An antibody Fv against steroid Delta-isomerase

The surface of steroid Delta-isomerase covered by this antibody Fv ran from a helix and its following loop, across a strand hairpin, to the C-terminal segment. It offered aromatic and aliphatic side chains alongside acidic loops. All binding outcomes here were predictions drawn from computed structures of the complex, and neither was measured.

Target sequence: MTQKIRDTIERYVELVGSGPTQGIVDLYTEDATVEDPIGTPLRRGHEAIREFYSVFESLDRSTELRTDTVRIAGNHAAFMFDVVTVHGDQRFTVTPIDVMEFDEDGRIVRMRAYWNPEQDMRAEPA

Starting design: VH: QVQLVQSGAEVKKPGASVKVSCKASGYGIVDLIANWVRQAPGQGLEWMGEIYIESGETYYDEKFQGRVTMTRDTSISTAYMELSRLRSDDTAVYYCARLIFQNGQFHEYWGQGTTVTVSS VL: DIQMTQSPSFLSASVGDRVTITCRASQSIKKYLAWYQQKPEKAPKRLIYKASYLDSGVPSRFSGSGSGTEFTLTISSLQPEDFATYYCQQEKKTPYTFGQGTKLEIK

Co-folded model of the target and the binder:
């Protein structure tokens, strides 16, 4: 169970970086929820989740899991990862803390991302 | 609905300086980068430089290096461009264009332009 | 500096025509190219970013394509409000240079 959860987290972070969007959606259960960032309306089910992640399709992005931050307790996990977007000589970085709950097959049932766009996004020369 | 409002038209003598302001308004915006672009009468668009809003770091086109200074005041969401030692060929409309993050997306907004006329 | 060259500089066309404007970069800019429309006495308006993505509120008759050094803007069926000057801009590397413009006039 712990290894299934760790595998899902690693795959999730990779797919957020490289796509495809459907690969991300397939990690979620049919009735899963996403709240990203915390305080925004819940997105429920594969159609809403696909729409949310599709915004990454236009971005030159990369991701890196901060592996030393992964904490797994029962069917719950929390972890931090970097999302870096490059546009020519410009770089944008977000480092959310994601909190996830999983089913017995290691699929994501609930995802909440902790970050504040006003404080946690950085723009800098690449 | 983000709006960028620039300061009014200026008439200057050669050798003077001009400072153009560009104020952004809107709720829930993250102001990232301001660009300055100018357009001489009957001519195309000319990129002058950029400023990163959080850090204040600037990059200028080499042809303006030493004459242009770009600054900002984050407390009033305003970017500034100052051009010194003005010449008649600096007569142009000066635009600000700003990159803003809002509702999970990057957006580009333009000010209305500021006409600067340099004549003897 | 990366030089951007548009072709043609001037284009005369009729309502309903399909028009294509080309932009060439002096070195590869990957897909970091934007297209702008400018009407007289108005600020430029971005139509296309990253070579092929439509900006918000831009009609679907506009499309962009290309990568590397050659890029096109296509208007599939020209409308009266499309008569304007069009500029490309590379966004790969400072200074973010513009093409010289293409003036599109009614025939």
């Amino acid at each position: 169970m712990t290894q299934k959860i760790r595998d899902t987290i690693e795959r999730y972070v990779e797919l957020v970086g490289s796509g495809p969007t459907q690969g991300i959606v397939d990690l979620y259960t049919e009735d899963a929820t996403v709240e990203d960032p915390i305080g925004t309306p819940l997105r429920r089910g594969h159609e809403a989740i696909r729409e949310f992640y599709s915004v990454f399709e236009s971005l030159d992005r990369s991701t890196e899991l901060r592996t030393d931050t992964v904490r797994i307790a029962g069917n719950h996990a929390a972890f931090m990862f970097d999302v870096v977007t490059v546009h020519g000589d410009q770089r944008f970085t977000v480092t959310p803390i994601d909190v996830m709950e999983f089913d017995e097959d290691g699929r994501i049932v609930r995802m909440r991302a902790y970050w504040n766009p006003e404080q946690d996004m950085r723009a800098e020369p690449a | 609905q983000v709006q960028l409002v620039q300061s009014g038209a200026e008439v200057k003598k050669p050798g003077a300086s001009v400072k153009v302001s560009c104020k952004a308004s809107g709720y829930g915006i993250v102001d990232l980068i301001a660009n300055w672009v100018r357009q001489a009468p009957g001519q195309g668009l000319e990129w002058m430089g950029e400023i990163y809003i959080e850090s204040g770091e600037t990059y200028y086109d080499e042809k303006f290096q030493g004459r242009v200074t770009m600054t900002r005041d984050t407390s009033i969401s305003t970017a500034y461009m100052e051009l010194s030692r003005l010449r008649s060929d600096d007569t142009a409309v000066y635009y600000c264009a700003r990159l803003i993050f809002q509702n999970g997306q990057f957006h580009e907004y333009w000010g209305q332009g500021t006409t600067v006329t340099v004549s003897s | 500096d990366i030089q951007m060259t548009q072709s043609p500089s001037f284009l005369s066309a009729s309502v309903g025509d399909r028009v294509t404007i080309t932009c060439r970069a002096s070195q590869s800019i990957k897909k970091y190219l934007a297209w702008y429309q400018q009407k007289p006495e108005k600020a430029p308006k971005r139509l296309i970013y990253k070579a092929s993505y439509l900006d918000s509120g831009v009609p679907s008759r506009f499309s962009g394509s290309g990568s590397g050094t050659e890029f096109t803007l296509t208007i599939s069926s020209l409308q009266p409000e499309d008569f304007a000057t069009y500029y490309c801009q590379q966004e790969k590397k400072t200074p973010y240079t513009f093409g010289q413009g293409t003036k599109l006039e009614i025939k």

Binder residues are marked HC for the heavy chain and LC for the light chain, numbered sequentially along each. Every trial began from the incumbent, the best design up to that point.

Trial 1 put arginine in place of HC Gln105, lysine in place of HC His107 and aspartate in place of LC Lys92. In CDR-H3, the glutamine grazed target Val55 and the histidine had no stable contact, while the CDR-L3 lysine shared a backbone hydrogen bond with target Asp89. The variant was predicted to bind far less tightly than the incumbent. It could not be placed reliably, so contacts offered no explanation.

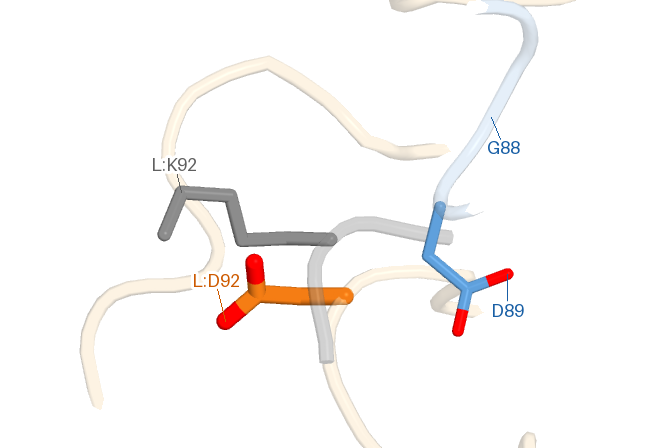
Aspartate (orange) in place of LC Lys92 (gray), with target Gly88 and Asp89 (blue). Each close-up shows one of several predicted models, with close polar atoms joined by dashes; some don't hold up in repeat predictions, and the text doesn't count them.

Trial 2 put arginine in place of HC Ile33, isoleucine in place of HC Leu99 and phenylalanine in place of LC Tyr96. Both HC residues rested on target Phe92, Ile33 also on Gln90, and the tyrosine brushed target Asp89 and Gln90. Predicted binding was far worse than the incumbent's. No dependable pose emerged. A charge beside Phe92 may have been costly, but that mutation was not tested alone.

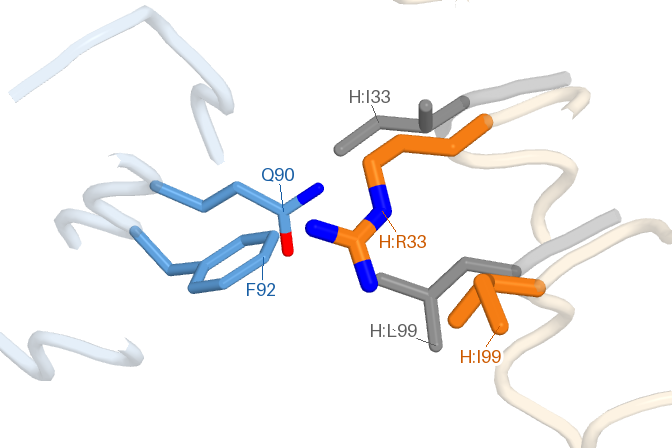
Arginine in place of HC Ile33 and isoleucine in place of HC Leu99, overlaid on the earlier pose with target Gln90 and Phe92.

Trial 3 put isoleucine in place of LC Tyr32, a CDR-L1 residue that hydrogen-bonded to target Asp60 and lay against His87 and Gly88. The mutation reduced predicted binding. Isoleucine kept only Gly88, and the binder shifted. The site probably needed tyrosine's broad ring and hydroxyl.

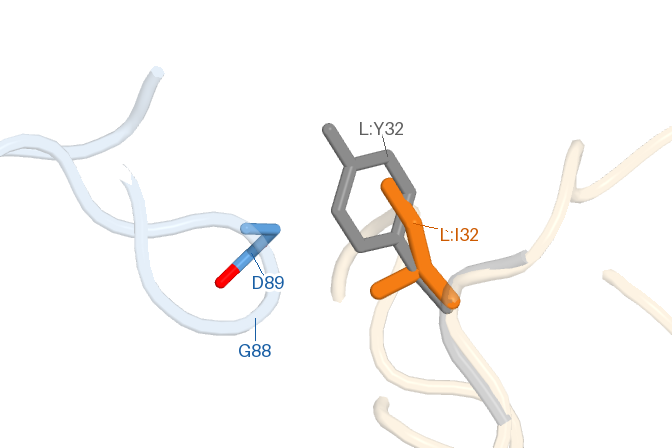
Isoleucine in place of LC Tyr32, with the old binder overlaid on the new pose near target Gly88 and Asp89.

Trial 4 put isoleucine in place of HC Phe101 and asparagine in place of LC Tyr96. The CDR-H3 phenylalanine nestled against target Trp115, Pro117 and Met121, while the tyrosine skimmed Asp89 and Gln90. The variant was expected to bind far less tightly than the incumbent. Isoleucine reached only Met121. Asparagine hydrogen-bonded to Asp89, but acidic HC Glu50 also approached that aspartate. Lost hydrophobic packing was a plausible cause, though the mutations were not separated.

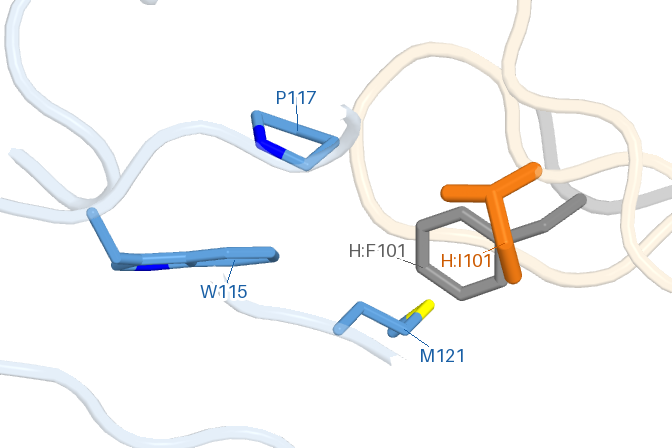
Isoleucine in place of HC Phe101, with target Trp115, Pro117 and Met121.

Trial 5 put phenylalanine in place of HC Tyr52, which lay in CDR-H2 along target Ala123, Glu124 and Pro125. Modelled binding was better, and the variant became the incumbent. The ring kept those contacts and added target Gln90, perhaps settling more easily without a hydroxyl to accommodate.

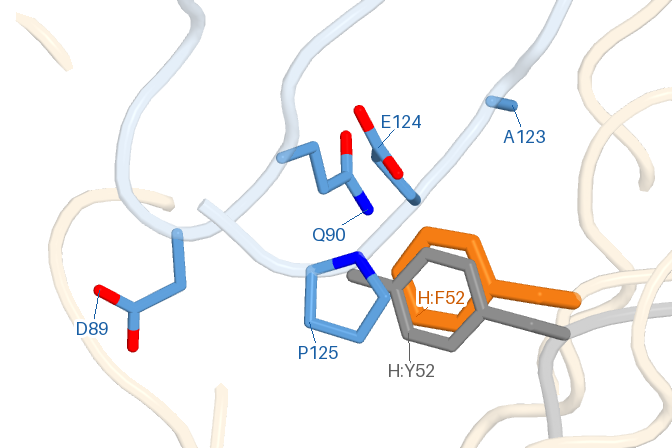
Phenylalanine in place of HC Tyr52, with target Gln90, Ala123, Glu124 and Pro125.

Trial 6 put phenylalanine in place of HC Glu54, which grazed target Met121 and Arg122, and serine in place of LC Glu91, which hydrogen-bonded to target His87. The pair sharply reduced predicted binding, and the pose was uncertain. Serine may have been too short to reach the histidine, but the added ring could also have interfered.

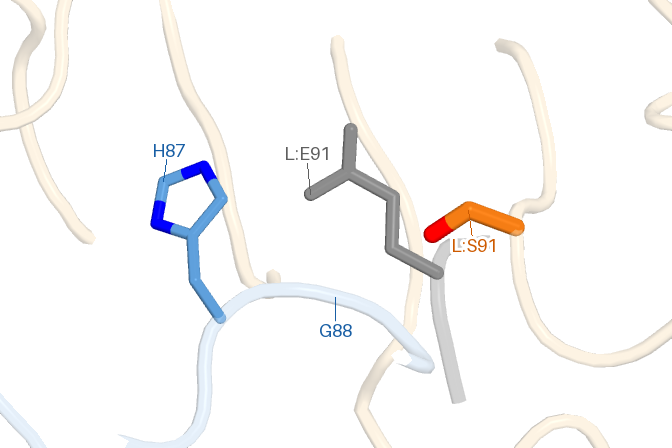
Serine in place of LC Glu91, with target His87 and Gly88.

Trial 7 put phenylalanine in place of HC Glu57, asparagine in place of LC Tyr49 and arginine in place of LC Lys93. The glutamate leaned on target Pro125, the framework tyrosine touched and hydrogen-bonded to target Ser58, and the lysine brushed target Asp89. The variant was predicted to bind less tightly than the incumbent. Phenylalanine and arginine preserved their predecessors' contacts, whereas the shorter asparagine lost Ser58, making it a likely but unproven contributor.

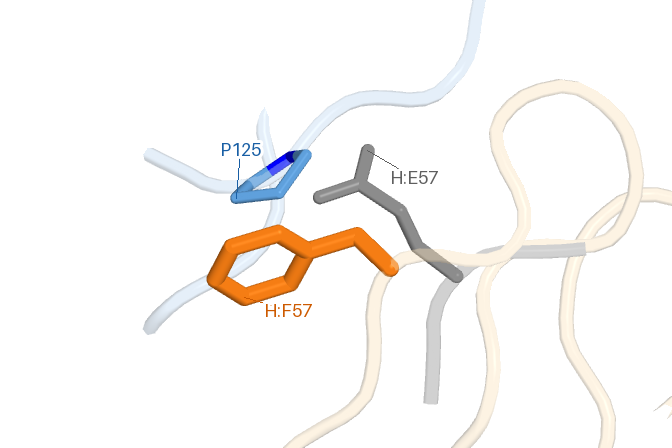
Phenylalanine in place of HC Glu57, with target Pro125.

Trial 8 put arginine in place of HC Gln105, now resting on target Val55, and aspartate in place of LC Lys92, now only skimming target Gly88 and Asp89. Computed binding was better than the incumbent's, and both mutations were carried forward. Arginine stayed on Val55, and the aspartate's backbone hydrogen-bonded to that of Asp89, possibly steadying CDR-L3. This cast suspicion on the lysine at HC 107 in trial 1, although HC 52 also differed between those variants.

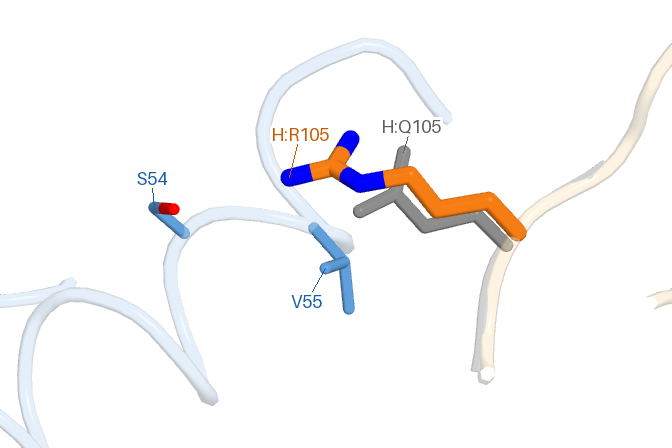
Arginine in place of HC Gln105, with target Ser54 and Val55.

Trial 9 put methionine in place of HC Phe52 and lysine in place of LC Tyr96. The phenylalanine covered target Gln90 and Ala123 through Pro125, and the tyrosine lightly met Asp89 and Gln90. These mutations greatly reduced predicted binding. Lysine formed a salt bridge with Asp89, but methionine scarcely reached Gln90 and Ala123, the pose moved, and HC Glu50 lost its hydrogen bond to Gln90. The new charge pair apparently could not offset the disruption.

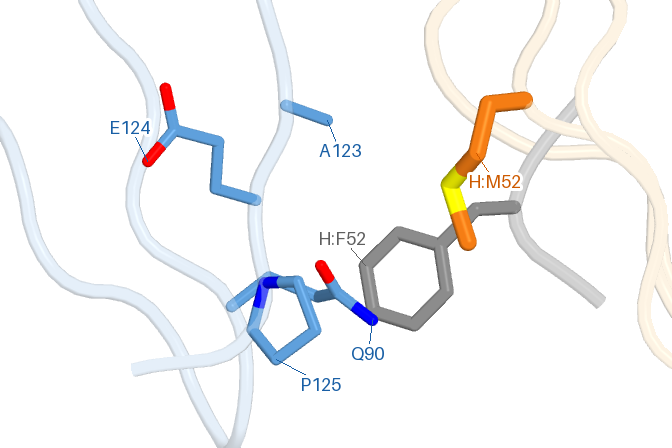
Methionine in place of HC Phe52, with target Gln90, Ala123, Glu124 and Pro125.

Trial 10 put serine in place of HC Ala34, methionine in place of HC Gly104 and histidine in place of LC Tyr96. The alanine had no lasting contact, the glycine grazed target Val55, and the tyrosine brushed target Asp89 and Gln90. The variant was expected to bind more tightly and became the incumbent. Methionine reached target Phe52 and Trp115, histidine lay against Asp89 and hydrogen-bonded to it, and serine stayed off the target. The added packing and polar contact may both have helped, despite HC Glu50 nearing the like-charged Asp89.

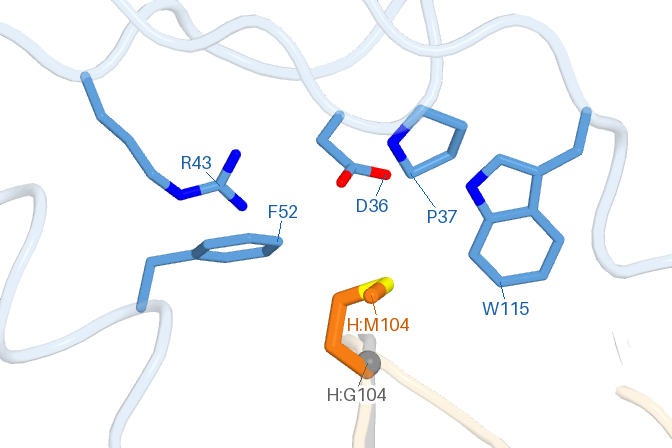
Methionine in place of HC Gly104, with target Pro37, Phe52 and Trp115.

Trial 11 put leucine in place of LC Lys31, phenylalanine in place of LC Tyr49 and proline in place of LC Asp92. The lysine had no stable contact, the tyrosine hydrogen-bonded to target Ser58, and the aspartate paired backbones with target Asp89. Predicted binding was far worse than the incumbent's. Leucine found no partner, phenylalanine touched Ser58 without bonding, and the backbone bonds from LC 92 and LC Thr94 to Asp89 vanished. Phenylalanine lacks a hydroxyl and proline an amide hydrogen, so both may have contributed.

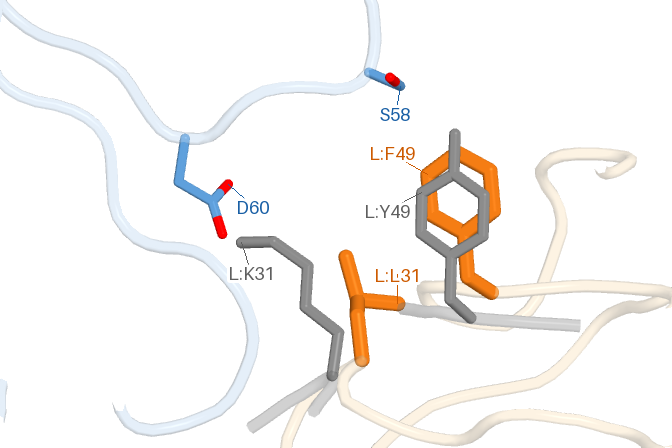
Phenylalanine in place of LC Tyr49 and leucine in place of LC Lys31, with target Ser58 and Asp60.

Trial 12 put proline in place of HC Phe106, a CDR-H3 residue seated on target Leu59 and Phe92. The mutation reduced modelled binding. Proline made no lasting contact, probably leaving this hydrophobic patch poorly covered.

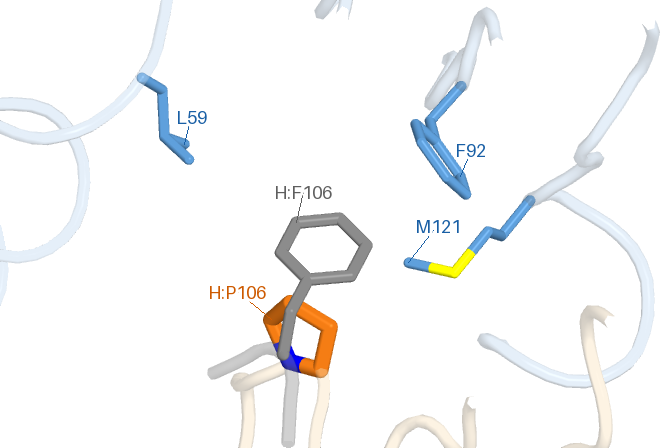
Proline in place of HC Phe106, with target Leu59, Phe92 and Met121.

Trial 13 put glutamate in place of the same HC Phe106, over target Leu59 and Phe92. The variant was predicted to bind less tightly than the incumbent. Glutamate merely grazed target Met121. Losses with two such different replacements suggested that the ring's packing mattered.

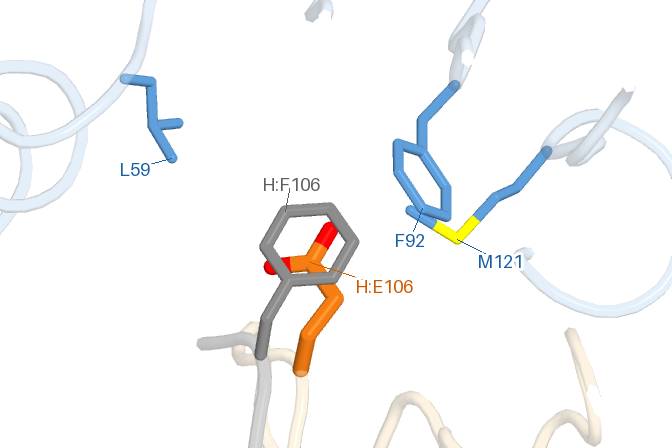
Glutamate in place of HC Phe106, with target Leu59, Phe92 and Met121.

Trial 14 put isoleucine in place of HC Arg105 and tyrosine in place of LC Lys50. The arginine rested on target Val55, while the CDR-L2 lysine salt-bridged target Asp60, touched His87 and hydrogen-bonded to the Ser58 backbone. Computed binding was worse than the incumbent's. Isoleucine hardly reached Val55, and tyrosine simply leaned on Ser58. Losing the charge pair probably hurt, although neither mutation was isolated.

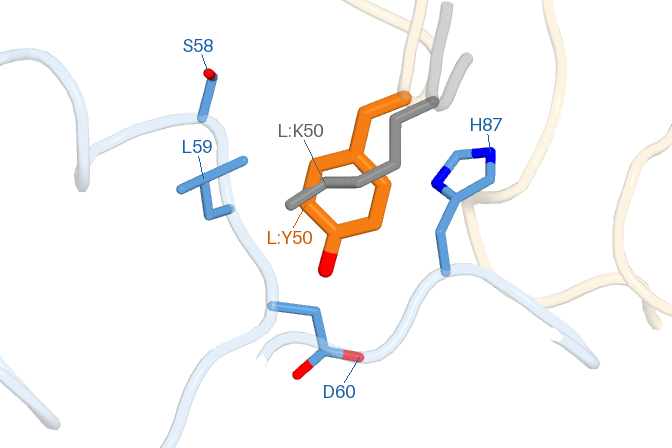
Tyrosine in place of LC Lys50, with target Ser58, Asp60 and His87.

The best design was the trial 10 variant, predicted to bind far better than the start. It carried HC Ser34, Phe52, Met104 and Arg105 with LC Asp92 and His96.

Final design: VH: QVQLVQSGAEVKKPGASVKVSCKASGYGIVDLISNWVRQAPGQGLEWMGEIFIESGETYYDEKFQGRVTMTRDTSISTAYMELSRLRSDDTAVYYCARLIFQNMRFHEYWGQGTTVTVSS VL: DIQMTQSPSFLSASVGDRVTITCRASQSIKKYLAWYQQKPEKAPKRLIYKASYLDSGVPSRFSGSGSGTEFTLTISSLQPEDFATYYCQQEDKTPHTFGQGTKLEIK

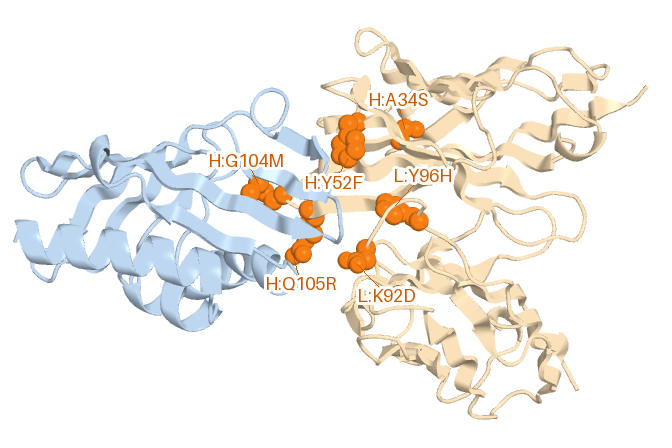
The final complex, with the target pale blue, the binder pale orange and side chains differing from the start as orange spheres.

Against this target, the predictions favored hydrophobic HC contacts: phenylalanines at HC 52, 101 and 106, aliphatic residues at HC 33 and 99 over target Phe92, and possibly methionine at HC 104 reaching target Phe52 and Trp115. They favored polar LC contacts: tyrosine at LC 32 and lysine at LC 50 for target Asp60, tyrosine at LC 49 for target Ser58, glutamate at LC 91 for target His87, and CDR-L3 hydrogen bonds to target Asp89. Only the preferences at HC 52, HC 106 and LC 32 rested on single mutations. The predictions argued against removing well-seated rings, placing charge over target Phe92, or putting proline where the backbone bonded to Asp89.